The target is a DUF7668 domain-containing protein from Pseudoalteromonas: MDAIKDIENEHPIASHWRPIIKRAVDAFSQNDFGLSTPIENIKPIPVDIALANKSYVSDYGEVLISLPEDTWETSCARWMGDYWQIIVDLFTENEGRSDLVLNGRVMVKNGNISLEIGLIYVP

The starting binder is a nanobody, numbered sequentially along its chain: QVQLVESGGGLVQAGGSLRLSCAASGRTDSIYAMGWFRQAPGKEREFVAAIRWKKGRAYYADSVKGRFTISRDNAKNTVYLQMNSLKPEDTAVYYCAATSEIGSRRTPGSYDYWGQGTQVTVSS

Predicted starting complex, target first:
Amino acid sequence: MDAIKDIENEHPIASHWRPIIKRAVDAFSQNDFGLSTPIENIKPIPVDIALANKSYVSDYGEVLISLPEDTWETSCARWMGDYWQIIVDLFTENEGRSDLVLNGRVMVKNGNISLEIGLIYVP
Amino acid sequence: QVQLVESGGGLVQAGGSLRLSCAASGRTDSIYAMGWFRQAPGKEREFVAAIRWKKGRAYYADSVKGRFTISRDNAKNTVYLQMNSLKPEDTAVYYCAATSEIGSRRTPGSYDYWGQGTQVTVSS
């Protein structure tokens, strides 16, 4: 599935973005909310965002796990005019599908994606 | 703009049922989700249930899980809240809400459009 520039409707997350998002969440599942080892195509995470996400997940009281394929059925993206906003449904060890989402932005320039990690929260 | 009109409120005895309806009109083509919130006197508006408009996935407050069911009829631009096993604690004004903001679920501030509300009163 390719990215769709549709300001009116949300769409599934583009297939080639999914591995990049999974790598970020894999790091978060290992308690690395700051991406201490840089990941290609992901912008560095500001320290305040990393600390907020770590604290929020801790307060939520569950352990994040790797994203299963099921997340792509409900996670979505919307074109905002010069970037896509994404919402990724997160999964936890005891719940499976949780109330948590990851908010982020995707920009594409010359075919290269740049993922900006936002907040993890219950929307 | 989107206009929301609730109906179906009323007085019911504890253990009874009600079905609320919310009809949406206007520019509804970009709606991401519709939901129900409620407000009892002296309390903040609280989340009850929401449904993703296109995907149909529903979300519920813990206090209503298993008792309330949200559903949609996209052809009529209408959402429903089936409220079973009603308790006096469910007494409130119920507001329909809609949003075009993706990801929105239980947070009232994420909802762009609101109805006028319909009173639900559950007597003991």
């Amino acid at each position: 599935m390719d990215a769709i520039k549709d300001i009116e409707n949300e769409h599934p997350i583009a297939s080639h973005w999914r591995p990049i998002i999974k790598r970020a969440v894999d790091a978060f599942s290992q308690n690395d909310f700051g991406l201490s080892t840089p990941i290609e195509n992901i912008k560095p995470i500001p320290v305040d965002i990393a600390l907020a996400n770590k604290s929020y997940v801790s307060d939520y009281g569950e352990v994040l796990i790797s994203l299963p394929e099921d997340t792509w059925e409900t996670s979505c993206a919307r074109w905002m005019g010069d970037y896509w906003q994404i919402i990724v449904d997160l999964f936890t060890e005891n719940e499976g599908r949780s109330d948590l989402v990851l908010n982020g932005r995707v920009m594409v320039k010359n075919g290269n994606i740049s993922l900006e990690i936002g907040l993890i929260y219950v929307p | 703009q989107v206009q929301l009109v609730e109906s179906g409120g009323g007085l019911v005895q504890a253990g009874g049922s009600l079905r609320l309806s919310c009809a949406a009109s206007g520019r509804t083509d970009s709606i991401y989700a519709m939901g129900w919130f409620r407000q009892a006197p002296g309390k903040e508006r609280e989340f009850v249930a929401a449904i993703r408009w296109k995907k149909g996935r529903a979300y519920y407050a813990d206090s209503v899980k298993g008792r309330f069911t949200i559903s949609r009829d996209n052809a009529k631009n209408t959402v429903y809240l089936q409220m079973n096993s009603l308790k006096p604690e469910d007494t409130a004004v119920y507001y329909c809400a809609a949003t075009s903001e993706i990801g929105s679920r239980r947070t009232p501030g994420s909802y762009d459009y609101w109805g006028q509300g319909t009173q639900v009163t559950v007597s003991s």

All structures and binding effects here are computed predictions, not experimental measurements.

What happens with D29N in the binder's CDR1 loop and S100K, I102W and G103E in CDR3?

This design is predicted to bind far more weakly than the start. Binder I102 originally rests against the target's strands at C76, A77, R78, Q85 and I87, where tryptophan may be too large. The variant has no reliable placement, so its new contacts are unknown.

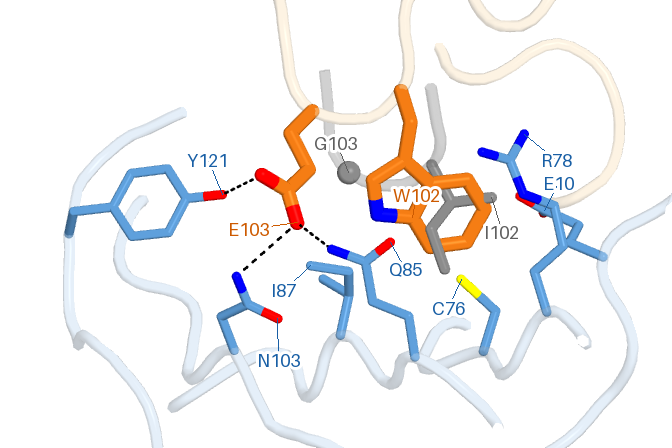
I102W and G103E are shown with old side chains in gray, new ones in orange, and target residues including C76, R78 and I87 in blue. These views use one predicted model apiece and draw its polar contacts as dashes; the text counts only contacts that most of the models share.

How does the starting design respond to R52Y in CDR2 and R106I in CDR3?

Predicted binding is much weaker. Binder R52 hydrogen-bonds to the backbone of target T74, while binder R106 forms a salt bridge with target D99. Isoleucine cannot pair with that acid, which may contribute, though no dependable structure emerges.

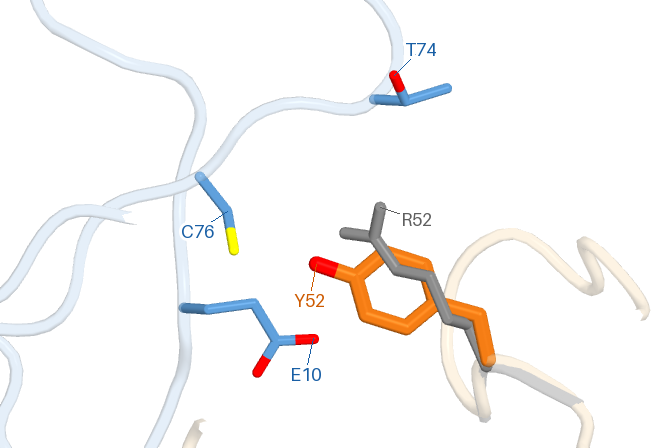
R52Y is overlaid on the earlier pose beside target E10, T74 and C76.

What if CDR3 takes S100G, I102K, G103N and R106P together?

The nanobody is expected to bind far more weakly, and its position is uncertain. Lysine brings charge to a site that held a nonpolar side chain. Proline restricts the loop and might disturb the backbone hydrogen bond between binder residue 106 and target P123.

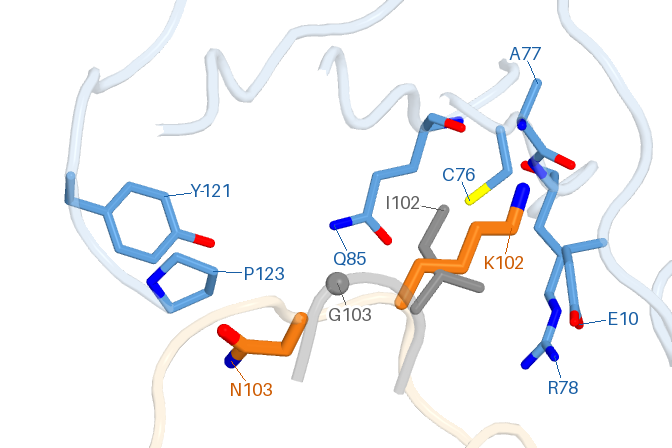
I102K and G103N appear on the earlier pose near target C76, R78 and Y121.

What comes of pairing S30T in CDR1 with R106E?

The pair is predicted to bind much more weakly. Binder S30 only grazes target E8 and R78, so the charge reversal beside target D99 is the likelier cause. Without a trustworthy pose, repulsion between the acids remains an inference.

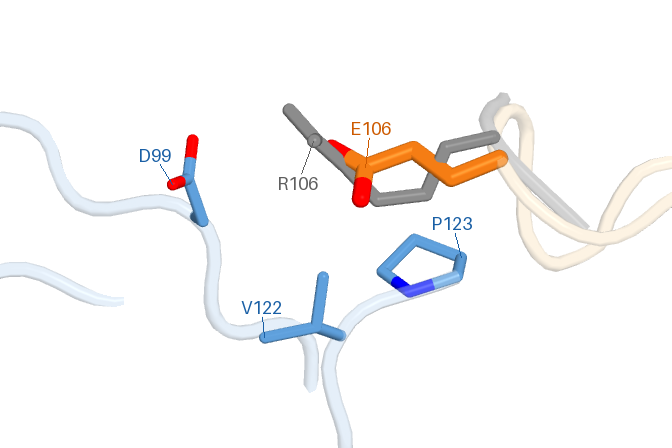
R106E is laid onto the earlier pose with target D99, V122 and P123.

How do Y32W in CDR1 and S100G, G103K and R105F in CDR3 fare?

Modelled binding weakens sharply, with no settled arrangement. In the start, binder Y32 lies against target E10, and binder R105 makes a salt bridge with target D89. Phenylalanine gives up that charge pairing, although any of these substitutions could contribute.

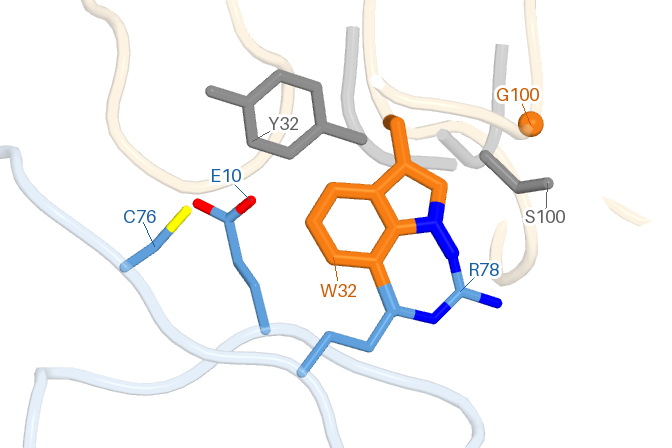
Y32W and S100G are shown with target E10, C76 and R78.

What about R27H in CDR1 with I102E, G103M and R106I?

This combination is predicted to bind far more weakly and cannot be placed with confidence. Binder R27 has no lasting target contact. Suspicion falls instead on the acid replacing nonpolar I102 and on losing the arginine that pairs with target D99.

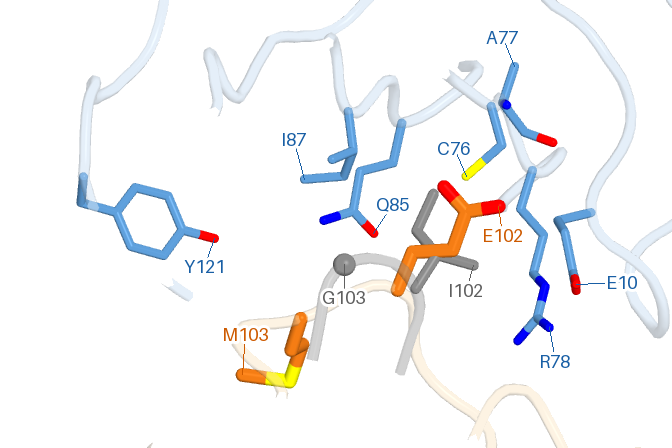
I102E and G103M are superimposed on the earlier pose near target R78, I87 and Y121.

What do K55S in CDR2 and I102T do?

They give a design predicted to bind more weakly, with unresolved contacts. Serine may be too short to keep the hydrogen bond from binder K55 to the backbone of target E73. Threonine branches like isoleucine but offers the target's strands less nonpolar surface.

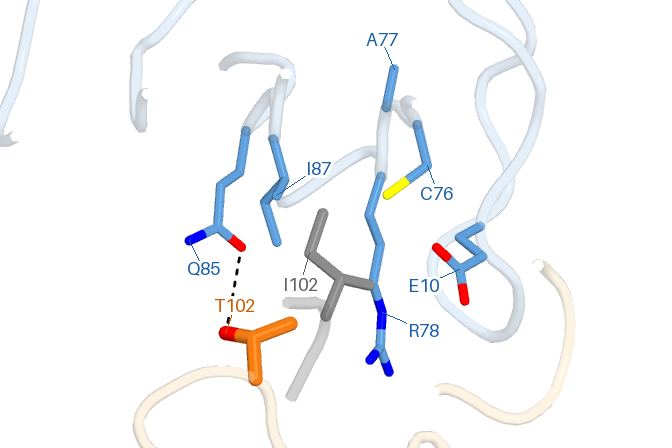
I102T is shown among target C76, A77, R78, Q85 and I87.

How does a design with R52W and R106S compare?

It is expected to bind much more weakly than the start. Tryptophan may crowd the area around target T74, and serine cannot form a salt bridge with target D99. The modelled complex is too uncertain to separate these possibilities.

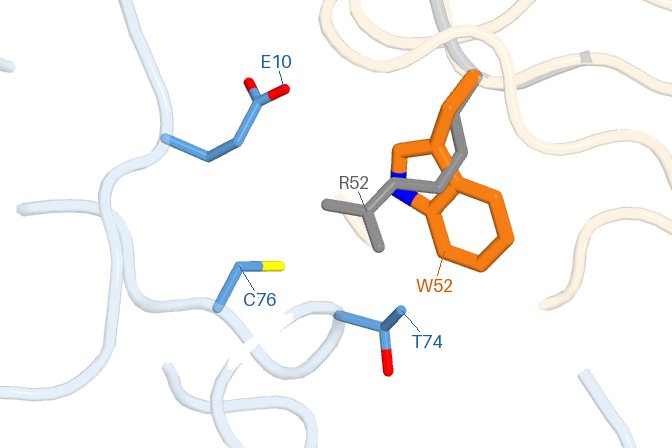
R52W sits on the earlier pose alongside target E10, T74 and C76.

What follows from K54H in CDR2 and R105Y?

Much weaker binding is predicted, without a clear pose. Binder K54 originally hydrogen-bonds to target N9, and binder R105 pairs with target D89. Trading flexible, positive side chains for largely neutral rings may suit this acidic surface poorly.

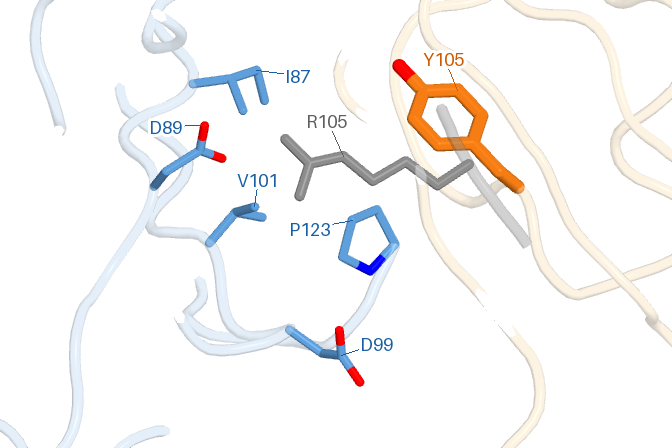
R105Y is shown near target I87, D89, D99 and P123.

What if S30Q, K54R, E101D and R106Y are combined across the loops?

The result is predicted to bind more weakly. K54R and E101D preserve charge, and binder S30 is peripheral, so losing the salt bridge from binder R106 to target D99 is a plausible cause. The new contacts cannot be established.

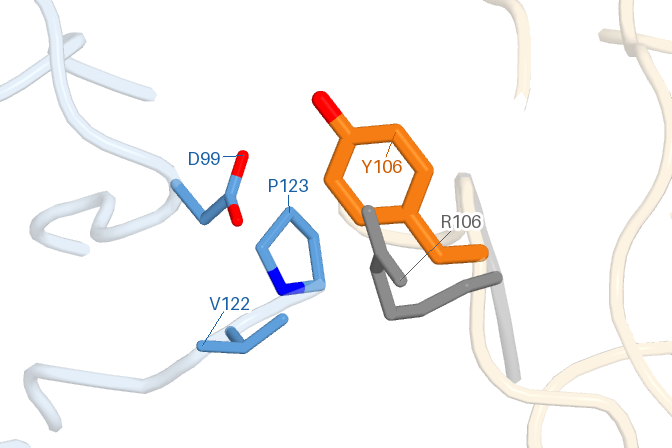
R106Y appears with target D99, V122 and P123.

What is the effect of S30T, R52T, I102V and G103S?

Computed binding is far weaker, and the binder's placement is doubtful. Valine trims the side chain lying on the target's strands, while serine limits the backbone freedom of binder G103 near target I87 and P123. Either could matter, as could the accompanying threonines.

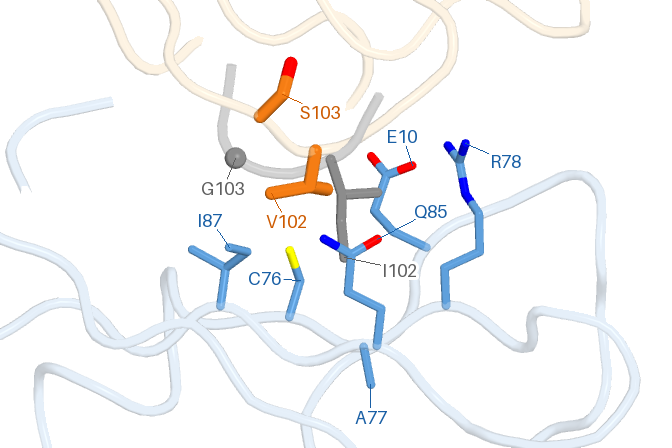
I102V and G103S are overlaid on the earlier pose by target C76, R78 and I87.

How does the binder respond to Y32F, I102R, R105M and R106F?

It is predicted to bind far more weakly. CDR3 loses the arginines that pair with target D89 and D99 and gains one at the isoleucine's packing site. No reliable structure results, but the location of positive charge probably matters.

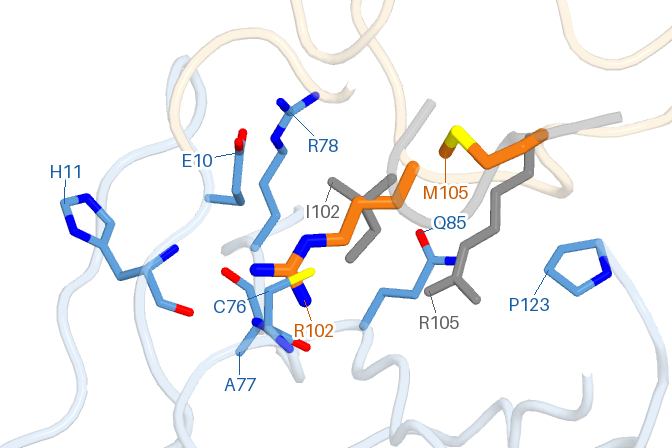
I102R and R105M are set on the earlier pose with target E10, R78 and P123.

What happens with R52Y and K54R in CDR2 plus R105Y and R106P in CDR3?

The prediction is much weaker binding with no well-defined pose, so the start remains the best design so far. The CDR3 salt bridges to target D89 and D99 are again impossible, and a ring near target T74 may add to the cost.

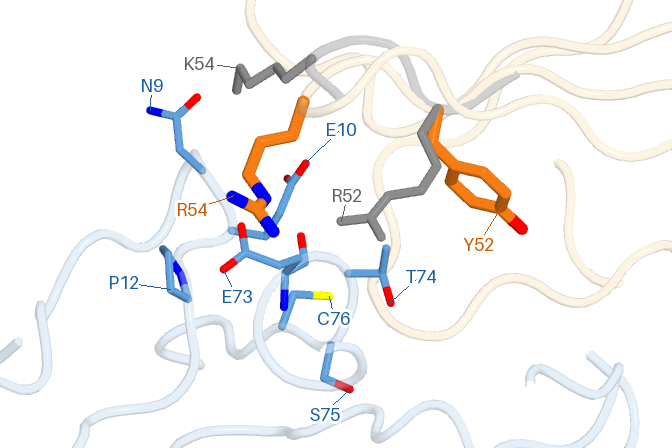
K54R and R52Y appear on the earlier pose near target N9, E10 and T74.

What do D29S and I31S in CDR1 do alongside R52A and W53G in CDR2?

This design is predicted to bind more tightly and becomes the best design so far. D29S removes a negative charge near target E8, plausibly easing repulsion, and the serine brushes target N9. Binder residue 31 makes no steady contact before or after. Binder A52 gives up the hydrogen bond to target T74, while binder G53 lightly touches target E10, where the tryptophan had no lasting contact.

Nearby, binder Y32 gains packing against target C76, and binder K54 gains a backbone hydrogen bond to target E10. Smaller side chains may let the loops settle closer, but no single substitution can take the credit.

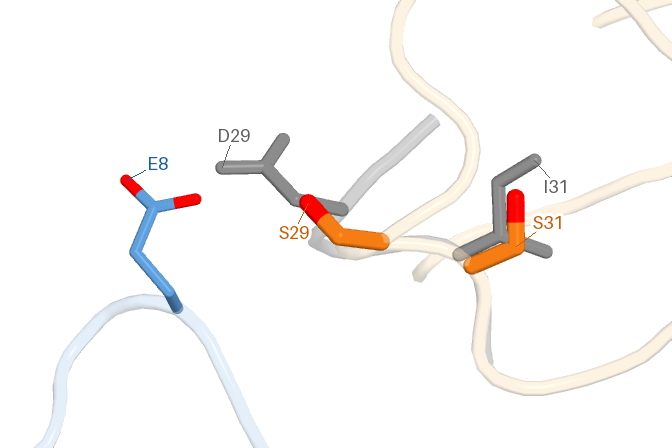
D29S and I31S are shown with target E8.

With those substitutions carried forward, what do R57H in CDR2 and T107P in CDR3 do?

Predicted binding becomes far weaker. Binder R57 lies against target T74 and R97, despite sharing the latter's charge, and histidine may not reach as far. Binder T107 has no steady contact, but proline could distort its loop. The uncertain pose leaves the cause open.

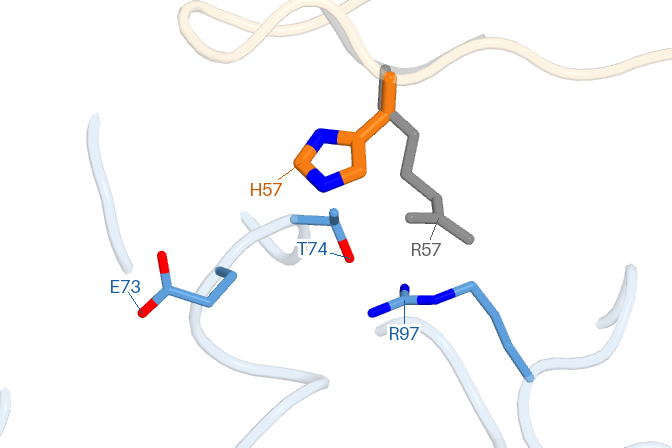
R57H is laid onto the earlier pose beside target E73, T74 and R97.

How do S31I, K54E, I102V and R105P affect the best design so far?

The variant is expected to bind much more weakly, and its contacts are undetermined. S31I restores the starting residue, K54E puts an acid beside target E10, and I102V shortens a packing side chain. R105P removes the salt bridge to target D89, so several costs may add up.

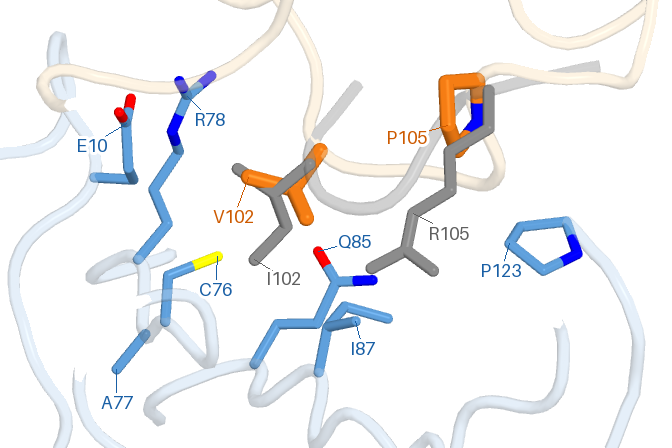
I102V and R105P are superimposed on the earlier pose near target C76, I87 and P123.

What comes of K55S in CDR2 together with S100N in CDR3?

The nanobody is predicted to bind more tightly, making this the best design so far. Binder residue 55 trades the salt bridge it now has with target E73 for packing against target T74. Binder N100 keeps the backbone hydrogen bond to target R78, packs against that residue and adds a hydrogen bond to the backbone of target E8. Its longer amide probably reaches where serine cannot.

In CDR1, S29 now hydrogen-bonds to target N9 and S31 rests against it. Binder Y32 exchanges its packing on target E10 and C76 for a hydrogen bond to target E8. K55S also appeared in a design with weaker predicted binding, so its own effect is unclear.

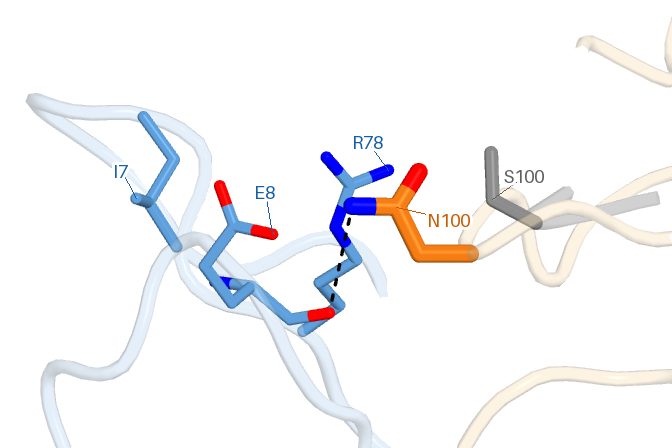
S100N is shown with target I7, E8 and R78.

Building on that design, what happens with G53A and R57N in CDR2 and E101D and G103A in CDR3?

Far weaker binding is predicted, with no dependable placement. By now binder R57 forms a salt bridge with target D89 and a hydrogen bond to the backbone of target S98, and asparagine lacks its charge and reach. Alanines might also crowd binder position 53 near target E10 or upset the backbone hydrogen bond from binder G103 to target Y121. Binder E101 only skims target R78.

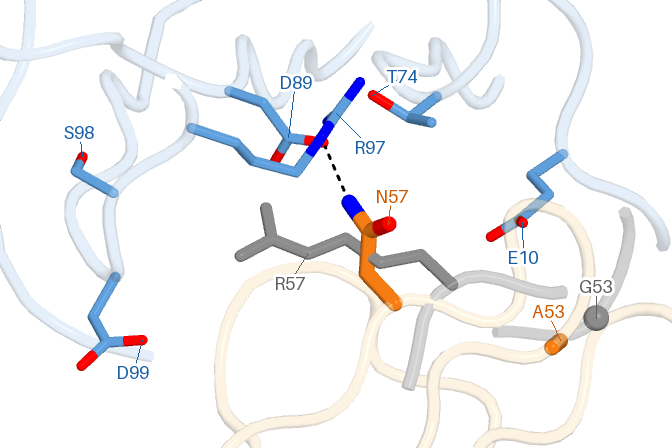
R57N and G53A appear with target E10, T74, D89, R97 and S98.

The best design overall carries D29S, I31S, R52A, W53G, K55S and S100N, and is predicted to bind far more tightly than the start: QVQLVESGGGLVQAGGSLRLSCAASGRTSSSYAMGWFRQAPGKEREFVAAIAGKSGRAYYADSVKGRFTISRDNAKNTVYLQMNSLKPEDTAVYYCAATNEIGSRRTPGSYDYWGQGTQVTVSS

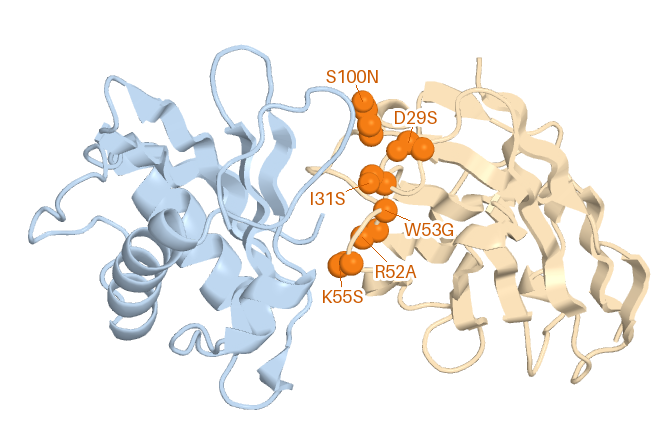
The whole final complex shows the target in pale blue and the binder in pale orange, with side chains that differ from the start as orange spheres.

What does this target want from a binder?

The predictions favor a nonpolar anchor with positive side chains around it. Binder I102 covers the target's strands at C76, A77, R78, Q85 and I87. In the final complex, binder R57, framework K65 and R105 pair with target D89, D99 and E10 respectively, while binder R106 rests on target V122 and P123.

Along the target's E8 to E10 loop, the predictions favor neutral polar partners: binder S29, S31, Y32 and N100. They also favor small residues at binder positions 52, 53 and 55, with K54 kept against target E10 and G103 bonded through its backbone to target Y121.

They argue against acids facing the target's acids, aromatic rings at binder position 52, and replacing binder R57, I102, G103, R105 or R106. Every design changes several residues at once, so these preferences are inferred from combinations.